Scientist: The target is a histidine phosphatase family protein from Sphingobacteriaceae: MAKELIIIRHAKSDWGNANLSDFDRPLNKRGRTNAPEMAHRLVKQKIKPQLIVSSNALRAITTAKFFADTWQMPLDEIKQEPRIYEANVRTLLEVVNKLDNKFDQIALFGHNPGLTDLVNYFDGHIDNMPTCSVVLLQFPFNDWAMASEGTAKVLLFDYPKSGED

The starting nanobody, numbered sequentially along its chain, is: QVQLQESGGGLVQAGGSLRLSCAASGNISSIQEMGWYRQAPGKEREFVAGIEYEYADYADSVKGRFTISRDNAKNTVYLQMNSLKPEDTAVYYCAARGYSDTYLYWGQGTQVTVSS

Predicted complex (target, then binder):
Amino acid sequence: MAKELIIIRHAKSDWGNANLSDFDRPLNKRGRTNAPEMAHRLVKQKIKPQLIVSSNALRAITTAKFFADTWQMPLDEIKQEPRIYEANVRTLLEVVNKLDNKFDQIALFGHNPGLTDLVNYFDGHIDNMPTCSVVLLQFPFNDWAMASEGTAKVLLFDYPKSGED
Amino acid sequence: QVQLQESGGGLVQAGGSLRLSCAASGNISSIQEMGWYRQAPGKEREFVAGIEYEYADYADSVKGRFTISRDNAKNTVYLQMNSLKPEDTAVYYCAARGYSDTYLYWGQGTQVTVSS
């Protein structure tokens, strides 16, 4: 069965203060509103992963929990992958290439610039993934290890409205 | 990279107003949001206000008194500070976030002193 990767950038976060590490920055109110809204859009389109993989930074795992709740998936089954935090495209590709082949539809929650770069590496042509944006990629093979440069087709790119054009 | 230059600081009496400006230069197309932090003597740097598109966020201590705005044509953000109090005395730093979720660009800071 063809592999599908749902790439999701964490929702909008607080700016933070000096006594709060970047790793522990929480979602802000807009982020907590946007995350369930974006997850609901995916449910309406019948897009649901078999496995959720997330950075363990607070903003990413919190976003993943909102999506998991909306997908009615157990929160304790979210796979936390510390390598995604601050990952560049090479590290993200390694994560994708080692995904478990028993799962054909996987959601991956992470950060910029790595996620934008990963989408473009797989043949997306996007300028930027906004916070809480979703990119659905489809690969023409059944082995995550074959995911490589230019091998995906973008099926969806969606994000919260911001009030610009 | 991105460079940030603050201006508009100074000495003002309590109850007065100041308007800070922060002009961005360099790779400005990468800037996703801009804002202000401040650091009083002997204290940690703290968030004041931030703006992304039309969405503005404020620290509770400044809500209703400070307003952040952005002029995209000039790549400049402004902080209008009204009803100033002595506890607002600090060095005010402009900050910007680009494509990286984890890195902030910083200006050199501008002093605001509010006398009683």

Colleague: Every structure and effect here comes from comparing computed models, not from measurement.

Scientist: The first candidate edits the binder's CDR3: tyrosine 99 to glutamine, aspartate 101 to glutamate and threonine 102 to lysine. On the target, Tyr99 touches Asn128, Asp101 pairs with Arg9 beside His10, and Thr102 rests against Asp22, Tyr85 and Glu86. Could this weaken the interaction?

Colleague: Unlikely; it is predicted to strengthen it, so this becomes the parent sequence. Glu101 forms salt bridges with both Arg9 and Arg59 of the target, Lys102 forms one with Glu86, and Gln99 makes little contact. The longer acid and added charge pairing probably help, though neither is isolated.

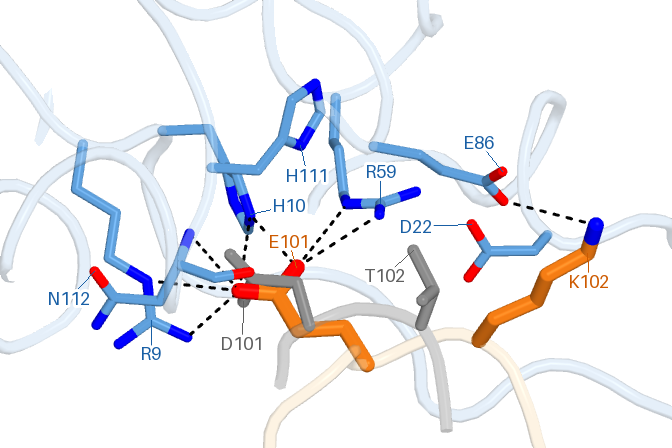
Aspartate 101 to glutamate and threonine 102 to lysine near the target's Arg9, Arg59 and Glu86, with old side chains gray, new ones orange and target residues blue. Dashes in these pictures mark polar contacts in a single prediction; only those that persist from model to model count as bonds in the text.

Scientist: Next come tyrosine 53 to arginine and aspartate 57 to tyrosine in CDR2, plus glutamate 101 to threonine. Tyr53 has no stable contact, Asp57 pairs with the target's Arg30, and Glu101 holds those two arginines. Does the target get a stronger partner?

Colleague: No, a much weaker one, by prediction. Arg53 pairs with the target's Asp165 and Tyr57 meets Lys12, but short, neutral Thr101 bonds only to Arg25. Removing acids from this basic surface is the likely cost.

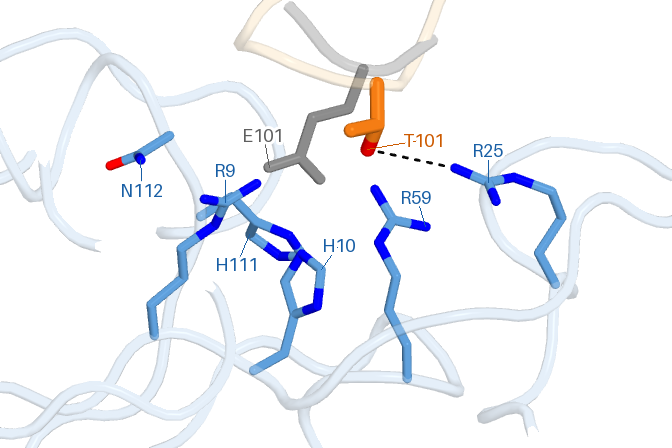
Glutamate 101 to threonine, with the target's Arg9, Arg25 and Arg59.

Scientist: Take tyrosine 55 to phenylalanine, arginine 97 to glycine and glutamine 99 to threonine. Tyr55 lies against the target's Arg30 and bonds to the backbone at Pro160 and Lys161, Arg97 bonds to Trp15's backbone, and Gln99 grazes Asn112 and Pro113. Tell me whether this affects binding.

Colleague: It seems to: predicted binding weakens sharply. No reliable binding arrangement emerges, so contacts can't explain the loss.

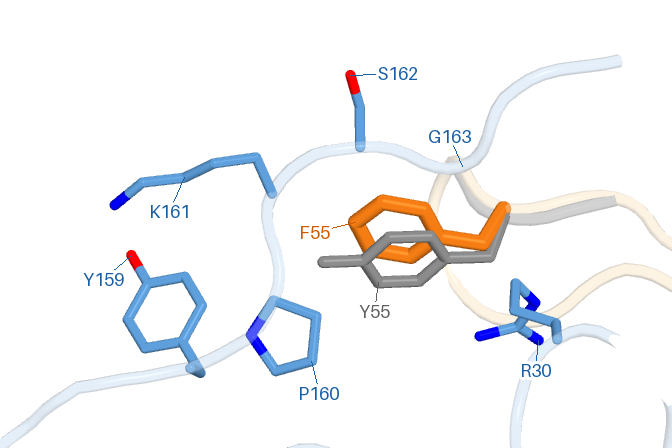
Tyrosine 55 to phenylalanine, overlaid on the parent pose near the target's Arg30, Pro160 and Lys161.

Scientist: Would tyrosine 55 to glycine with glutamine 99 to tyrosine bind weaker or stronger? The old residues touch the same target patches, around Arg30 and Pro113.

Colleague: Stronger, the models suggest, and both edits carry forward. Gly55 and Tyr99 make only light contact, while the binder's Glu54 gains a hydrogen bond to the target's Lys161 backbone. Glycine may give CDR2 room to settle.

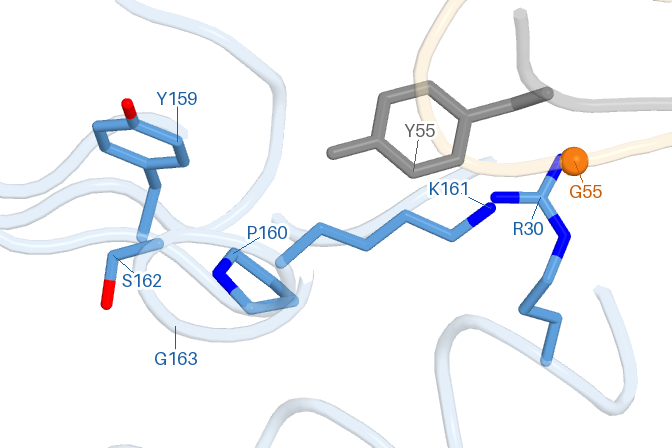
Tyrosine 55 to glycine, beside the target's Arg30 and Lys161.

Scientist: Consider tyrosine 53 to tryptophan and lysine 102 to leucine. Tyr53 now rests on the target's Tyr159, and Lys102 pairs with Glu86. Does this raise, lower or preserve binding?

Colleague: It lowers predicted binding greatly. Trp53 covers the target's Pro130 and Tyr159, but Leu102 lies against Asp22 and Glu86 with no polar group to offer. A greasy side chain probably suits those acids poorly.

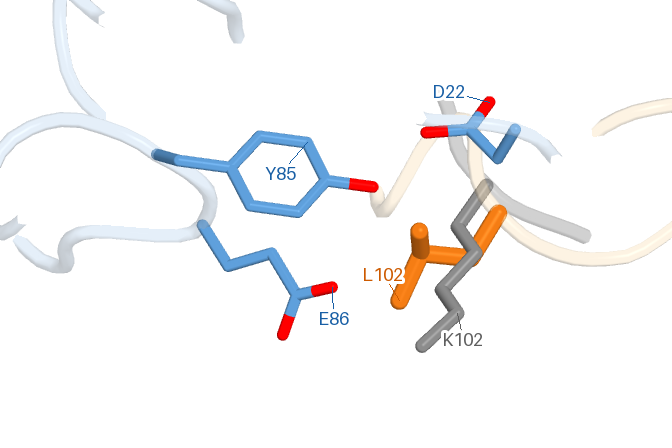
Lysine 102 to leucine, near the target's Asp22, Tyr85 and Glu86.

Scientist: Now glycine 50 to threonine, glutamate 101 to glutamine and leucine 104 to alanine. Gly50 grazes the target's Trp15, Leu104 presses against it, and Glu101 binds Arg9, Arg59, His10 and His111. Could these weaken the interaction?

Colleague: Yes, the prediction is far weaker. The binder shifts, Gln101 moves to the target's Ser13, Asp22 and Arg25, and neither Thr50 nor Ala104 holds a contact. Losing both the charge and the hydrophobic contact plausibly loosens CDR3.

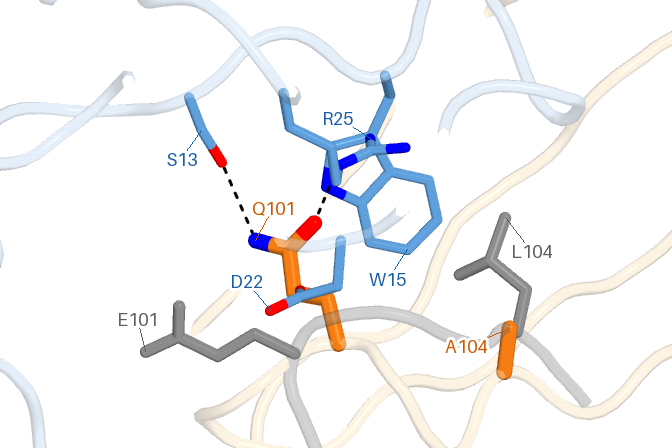
Glutamate 101 to glutamine and leucine 104 to alanine near the target's Ser13, Trp15, Asp22 and Arg25, with the old binder overlaid on the new pose.

Scientist: Could you check whether tyrosine 53 to asparagine, glutamate 54 to glycine and lysine 102 to serine make a stronger partner? On the target, Tyr53 touches Tyr159, Glu54 meets Pro160 and Lys161, and Lys102 pairs with Glu86.

Colleague: No, a weaker one is predicted. Asn53 and Gly54 only skim the target, and Ser102 keeps a hydrogen bond to Glu86 without the charge pairing. The smaller side chains probably give up too much contact.

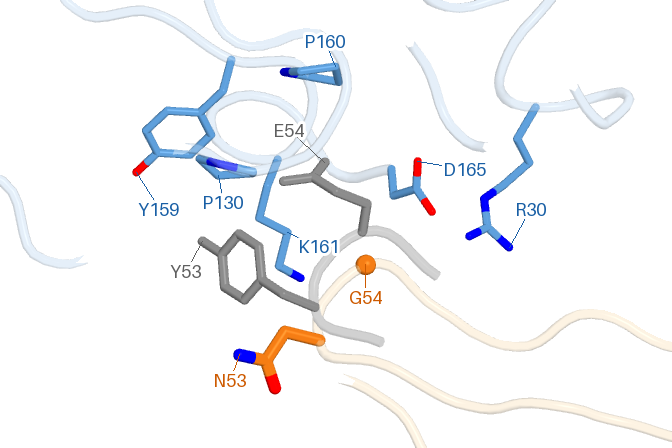
Glutamate 54 to glycine and tyrosine 53 to asparagine, near the target's Tyr159, Pro160 and Lys161.

Scientist: Tell me whether glutamine 32 to aspartate in CDR1, glycine 50 to isoleucine and tyrosine 53 to glutamate affect binding. Gln32 bonds to the target's Asn128, Gly50 grazes Trp15, and Tyr53 touches Tyr159.

Colleague: They seem to: modelled binding drops steeply. Asp32 pairs with the target's Arg9 and Ile50 meets Trp15, while Glu53 makes little contact. However, the binder's Tyr37 and Arg97 lose bonds to the target's Gly16 and Trp15, and its Asp57 loses Arg30. Bulk at 50 may disturb the fit around Trp15.

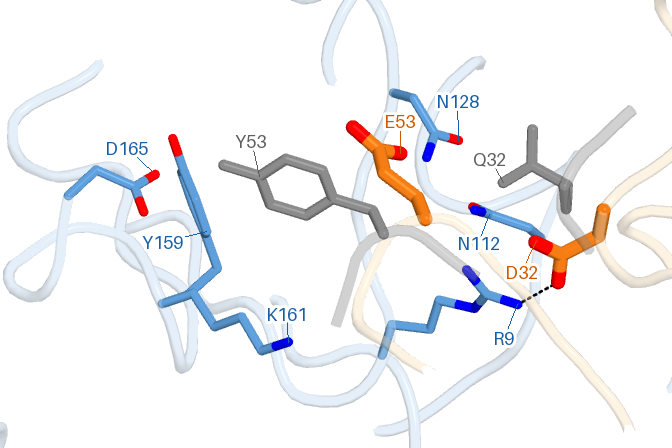
Glutamine 32 to aspartate and tyrosine 53 to glutamate, near the target's Arg9, Asn128 and Tyr159.

Scientist: Would glutamate 54 to glycine with glycine 55 to arginine bind weaker or stronger? Glu54 bonds to the target's Lys161 backbone, and Gly55 sits lightly by Arg30.

Colleague: Weaker, going by the prediction. Gly54 loses contact, Arg55 lies against the target's Arg30, and the binder's Glu52 switches from Arg30 to Lys12. Repulsion between the arginines may contribute.

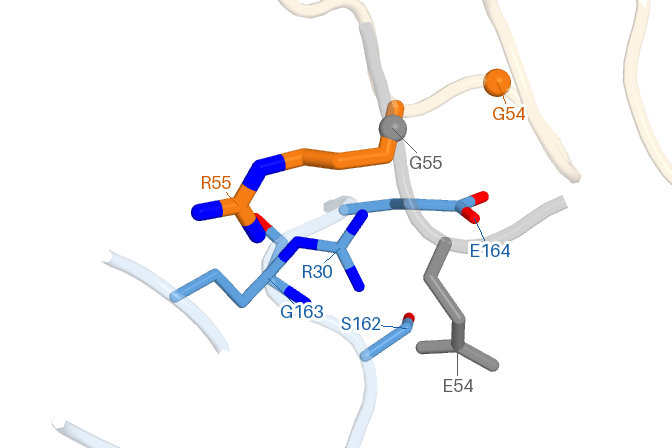
Glutamate 54 to glycine and glycine 55 to arginine near the target's Arg30, with the old binder overlaid on the new pose.

Scientist: Another candidate has glycine 55 to lysine, alanine 95 to glutamate and tyrosine 99 to glutamine. The old residues lightly touch the target around Arg30, Trp15 and Asn128, respectively. Is binding raised, lowered or preserved?

Colleague: Greatly lowered, in the models. The binder finds no dependable placement, leaving no contacts from which to assign a cause.

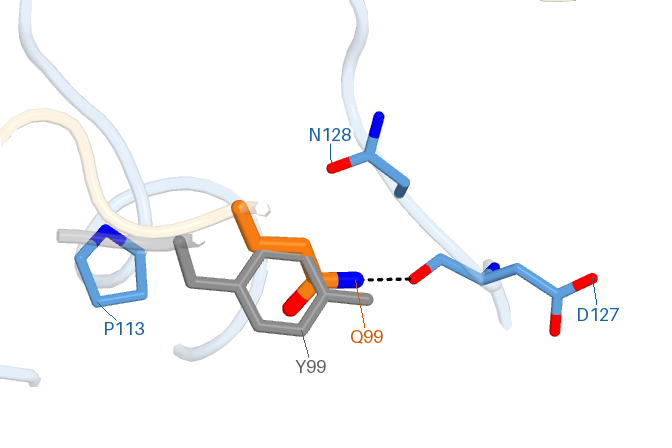
Tyrosine 99 to glutamine, near the target's Pro113, Asp127 and Asn128.

Scientist: Could glutamate 33 to glycine, tyrosine 53 to threonine and arginine 97 to threonine weaken the interaction? On the target, Glu33 holds Lys12 and Trp15, Tyr53 touches Tyr159, and Arg97 bonds to Trp15's backbone near Arg25.

Colleague: Yes, heavily, as modelled. Gly33 only grazes the target's Trp15, Thr97 rests on it without the bond, and Thr53 loses contact. The binder's Glu52 and Glu101 pick up Lys12, but Glu101 leaves His10. Losing the polar grip around Trp15 probably matters.

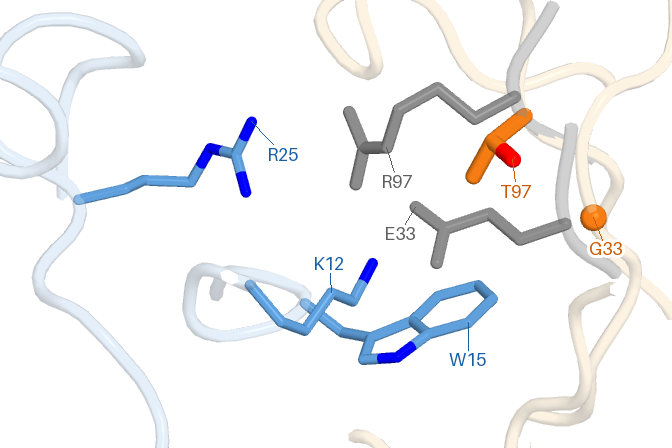
Glutamate 33 to glycine and arginine 97 to threonine, near the target's Lys12, Trp15 and Arg25.

Scientist: Do serine 100 to asparagine and tyrosine 103 to aspartate make a stronger partner? Ser100 brushes the target's Pro113, and Tyr103 has no lasting contact.

Colleague: Yes, a stronger one is predicted, and it becomes the parent sequence. Asn100 only brushes the target's Asn112 and Pro113, and Asp103 holds no contact. The binder's Tyr99 gains bonds to Thr116 and Asn128, and its Gln32 moves from Asn128 to Arg9. The benefit may be indirect, through loop shape.

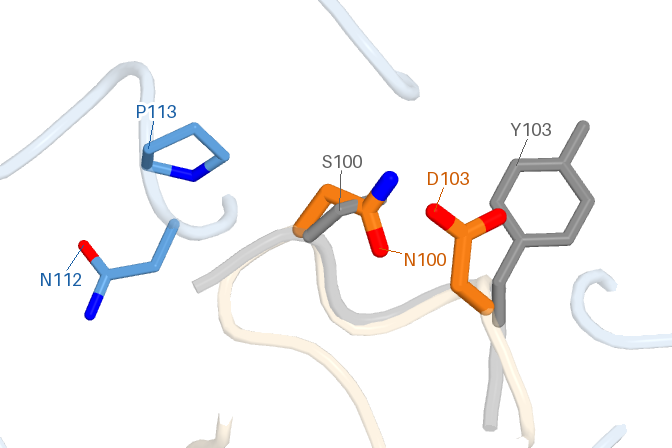
Serine 100 to asparagine and tyrosine 103 to aspartate, with the target's Asn112 and Pro113.

Scientist: Tell me whether glycine 55 to isoleucine and leucine 104 to isoleucine affect binding. Gly55 skims the target's Arg30, and Leu104 rests on Trp15.

Colleague: They seem to: computed binding weakens markedly. Ile55 presses on the target's Arg30, which the binder's Glu52 abandons for Arg9 and Lys12. Ile104 loses Trp15, and framework Tyr37 loses its bonds to the target's backbone there. Branching close to the backbone may fit poorly at either position.

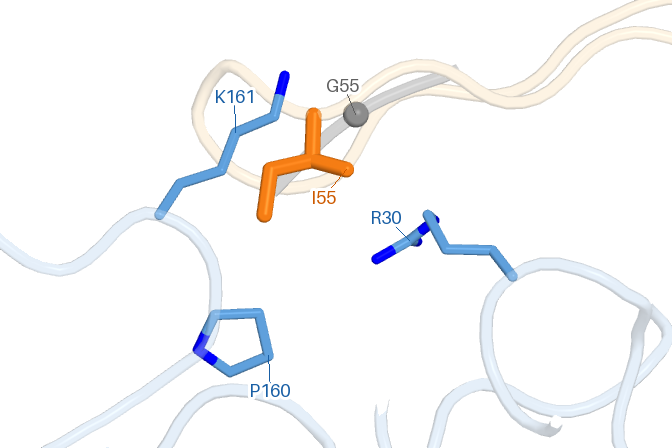
Glycine 55 to isoleucine, beside the target's Arg30, Pro160 and Lys161.

Scientist: Take glutamine 32 to glutamate, tyrosine 53 to arginine and leucine 104 to phenylalanine. On the target, Gln32 bonds to Arg9, Tyr53 makes a backbone bond with Lys161, and Leu104 touches Trp15. Weaker or stronger?

Colleague: Stronger, by prediction, and all three edits carry forward. Glu32 forms a salt bridge with the target's Arg9, Phe104 lies against Trp15, and Arg53 has no stable partner. Charge pairing and aromatic packing are plausible gains, although Asp32 made the same salt bridge in a candidate that fared badly.

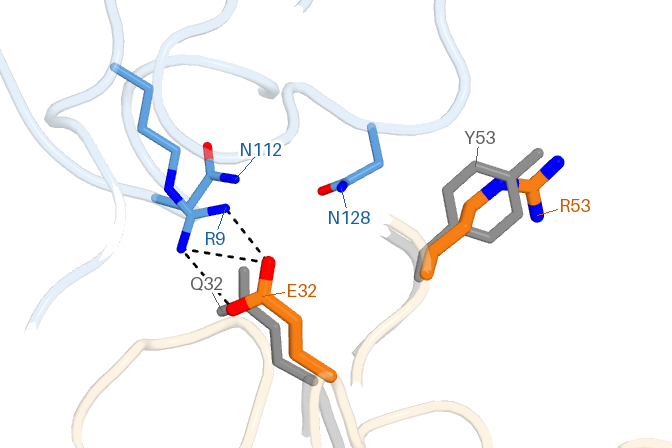
Glutamine 32 to glutamate and tyrosine 53 to arginine, with the target's Arg9, Asn112 and Asn128.

Scientist: Do glutamate 54 to glycine, alanine 56 to threonine and lysine 102 to serine raise, lower or preserve binding? Glu54 now lies on the target's Pro130 and Tyr159, Ala56 grazes Arg30, and Lys102 pairs with Glu86.

Colleague: They lower predicted binding. Gly54 keeps a backbone bond to the target's Lys161 but loses the packing, Thr56 adds little, and Ser102 scarcely reaches Glu86. Side chain length probably matters at 54, 102 or both.

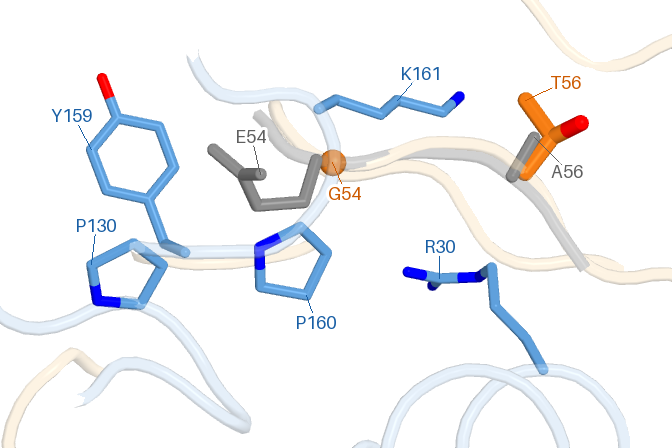
Glutamate 54 to glycine and alanine 56 to threonine, near the target's Arg30, Pro130 and Tyr159.

Scientist: Could glutamate 52 to tyrosine, glycine 55 to valine and tyrosine 99 to tryptophan weaken the interaction? Glu52 pairs with the target's Arg30 and touches Lys12, Gly55 skims Arg30, and Tyr99 rests on Asn128.

Colleague: Yes, a large loss is predicted. Tyr52 reaches the target's Thr131 but gives up the salt bridge, Val55 presses on Arg30, and Trp99 stays on Asn128. The binder's Glu54 also leaves Pro130 and Tyr159, suggesting that the bulk displaces CDR2.

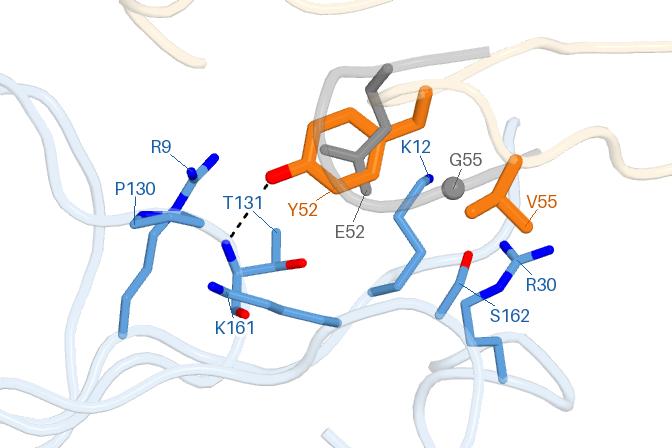
Glutamate 52 to tyrosine and glycine 55 to valine, near the target's Lys12, Arg30 and Thr131.

Scientist: Could you check whether alanine 56 to lysine, tyrosine 99 to arginine and lysine 102 to glutamine give a stronger partner? The old residues meet the target's Arg30, Asn128 and Glu86, respectively.

Colleague: No, a roughly equivalent one in the models, so the parent sequence stays. Arg99 pairs with the target's Asp127, Gln102 hydrogen-bonds to Glu86, and Lys56 only grazes Arg30. The new salt bridge may offset the lost one, or a long polar residue may suffice at 102.

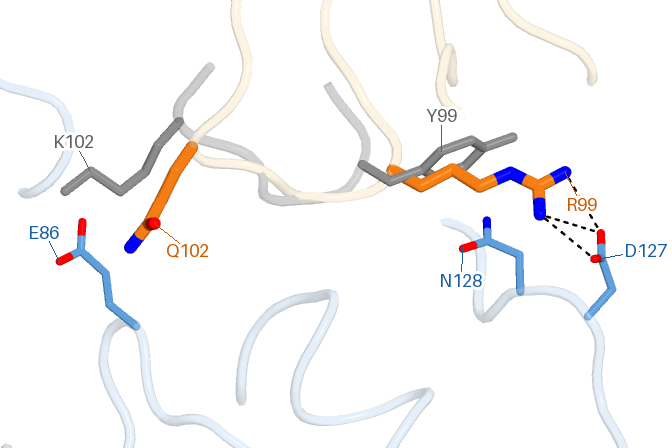
Tyrosine 99 to arginine and lysine 102 to glutamine, near the target's Glu86, Asp127 and Asn128.

Scientist: Tell me whether isoleucine 28 to threonine, glutamate 54 to glycine and glycine 55 to isoleucine affect binding. Ile28, in CDR1, has no stable contact, Glu54 meets the target's Pro130, Tyr159 and Lys161, and Gly55 skims Arg30.

Colleague: They seem to: predicted binding falls substantially. Thr28 and Gly54 hold no contacts, Ile55 lies against the target's Arg30 and Lys161, and the binder's Glu52 loses Lys12. Again, CDR2 appears to prefer a side chain at 54 and space at 55.

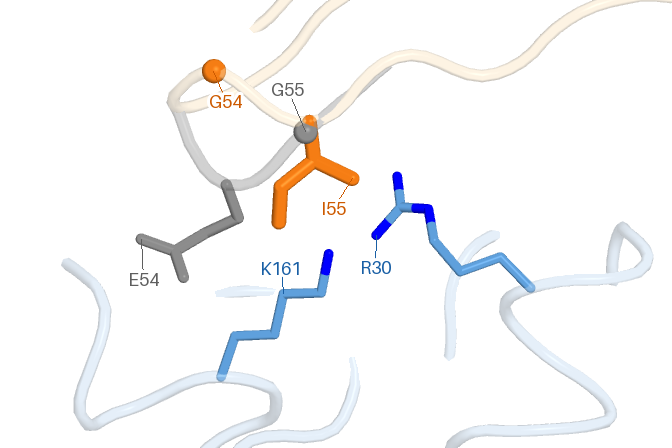
Glutamate 54 to glycine and glycine 55 to isoleucine near the target's Arg30 and Lys161, with the old binder overlaid on the new pose.

Scientist: Which design comes out best overall?

Colleague: The candidate that introduces Glu32, Arg53 and Phe104, retaining Gly55, Asn100, Glu101, Lys102 and Asp103. It has a confidently modelled interface and is predicted to bind far better than the start: QVQLQESGGGLVQAGGSLRLSCAASGNISSIEEMGWYRQAPGKEREFVAGIEREGADYADSVKGRFTISRDNAKNTVYLQMNSLKPEDTAVYYCAARGYNEKDFYWGQGTQVTVSS

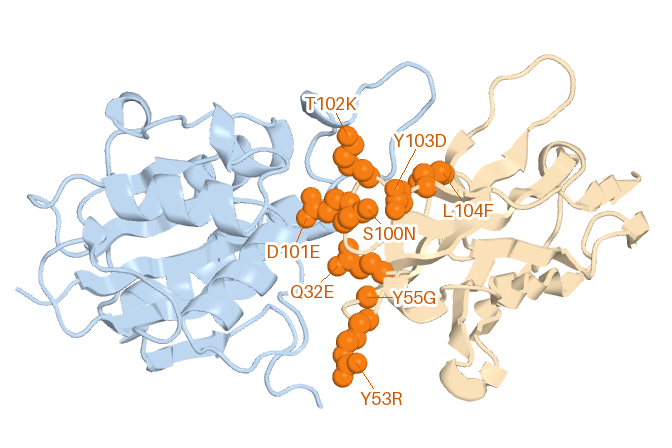
The final complex, with the target pale blue, the binder pale orange and side chains that differ from the start as orange spheres.

Scientist: What does this target want from a binder?

Colleague: The predictions favor acids facing its basic residues: Glu101 at the target's Arg9, Arg59, His10 and His111, Glu32 at Arg9, Glu33 at Lys12, and Glu52 and Asp57 at Arg30. They favor surrounding the target's Trp15 with the binder's Tyr37, Phe47 and Phe104, with Arg97 bonding to its backbone. Binder position 102 suits a long polar side chain facing the target's Glu86, and Glu54 supplies packing against Pro130 and Tyr159.

The models disfavor neutralizing the binder's Glu101, trimming Glu33 or Glu54, enlarging Gly50 or Gly55, and placing leucine at 102 or alanine or isoleucine at 104. Since the edits come in groups, each preference remains an inference.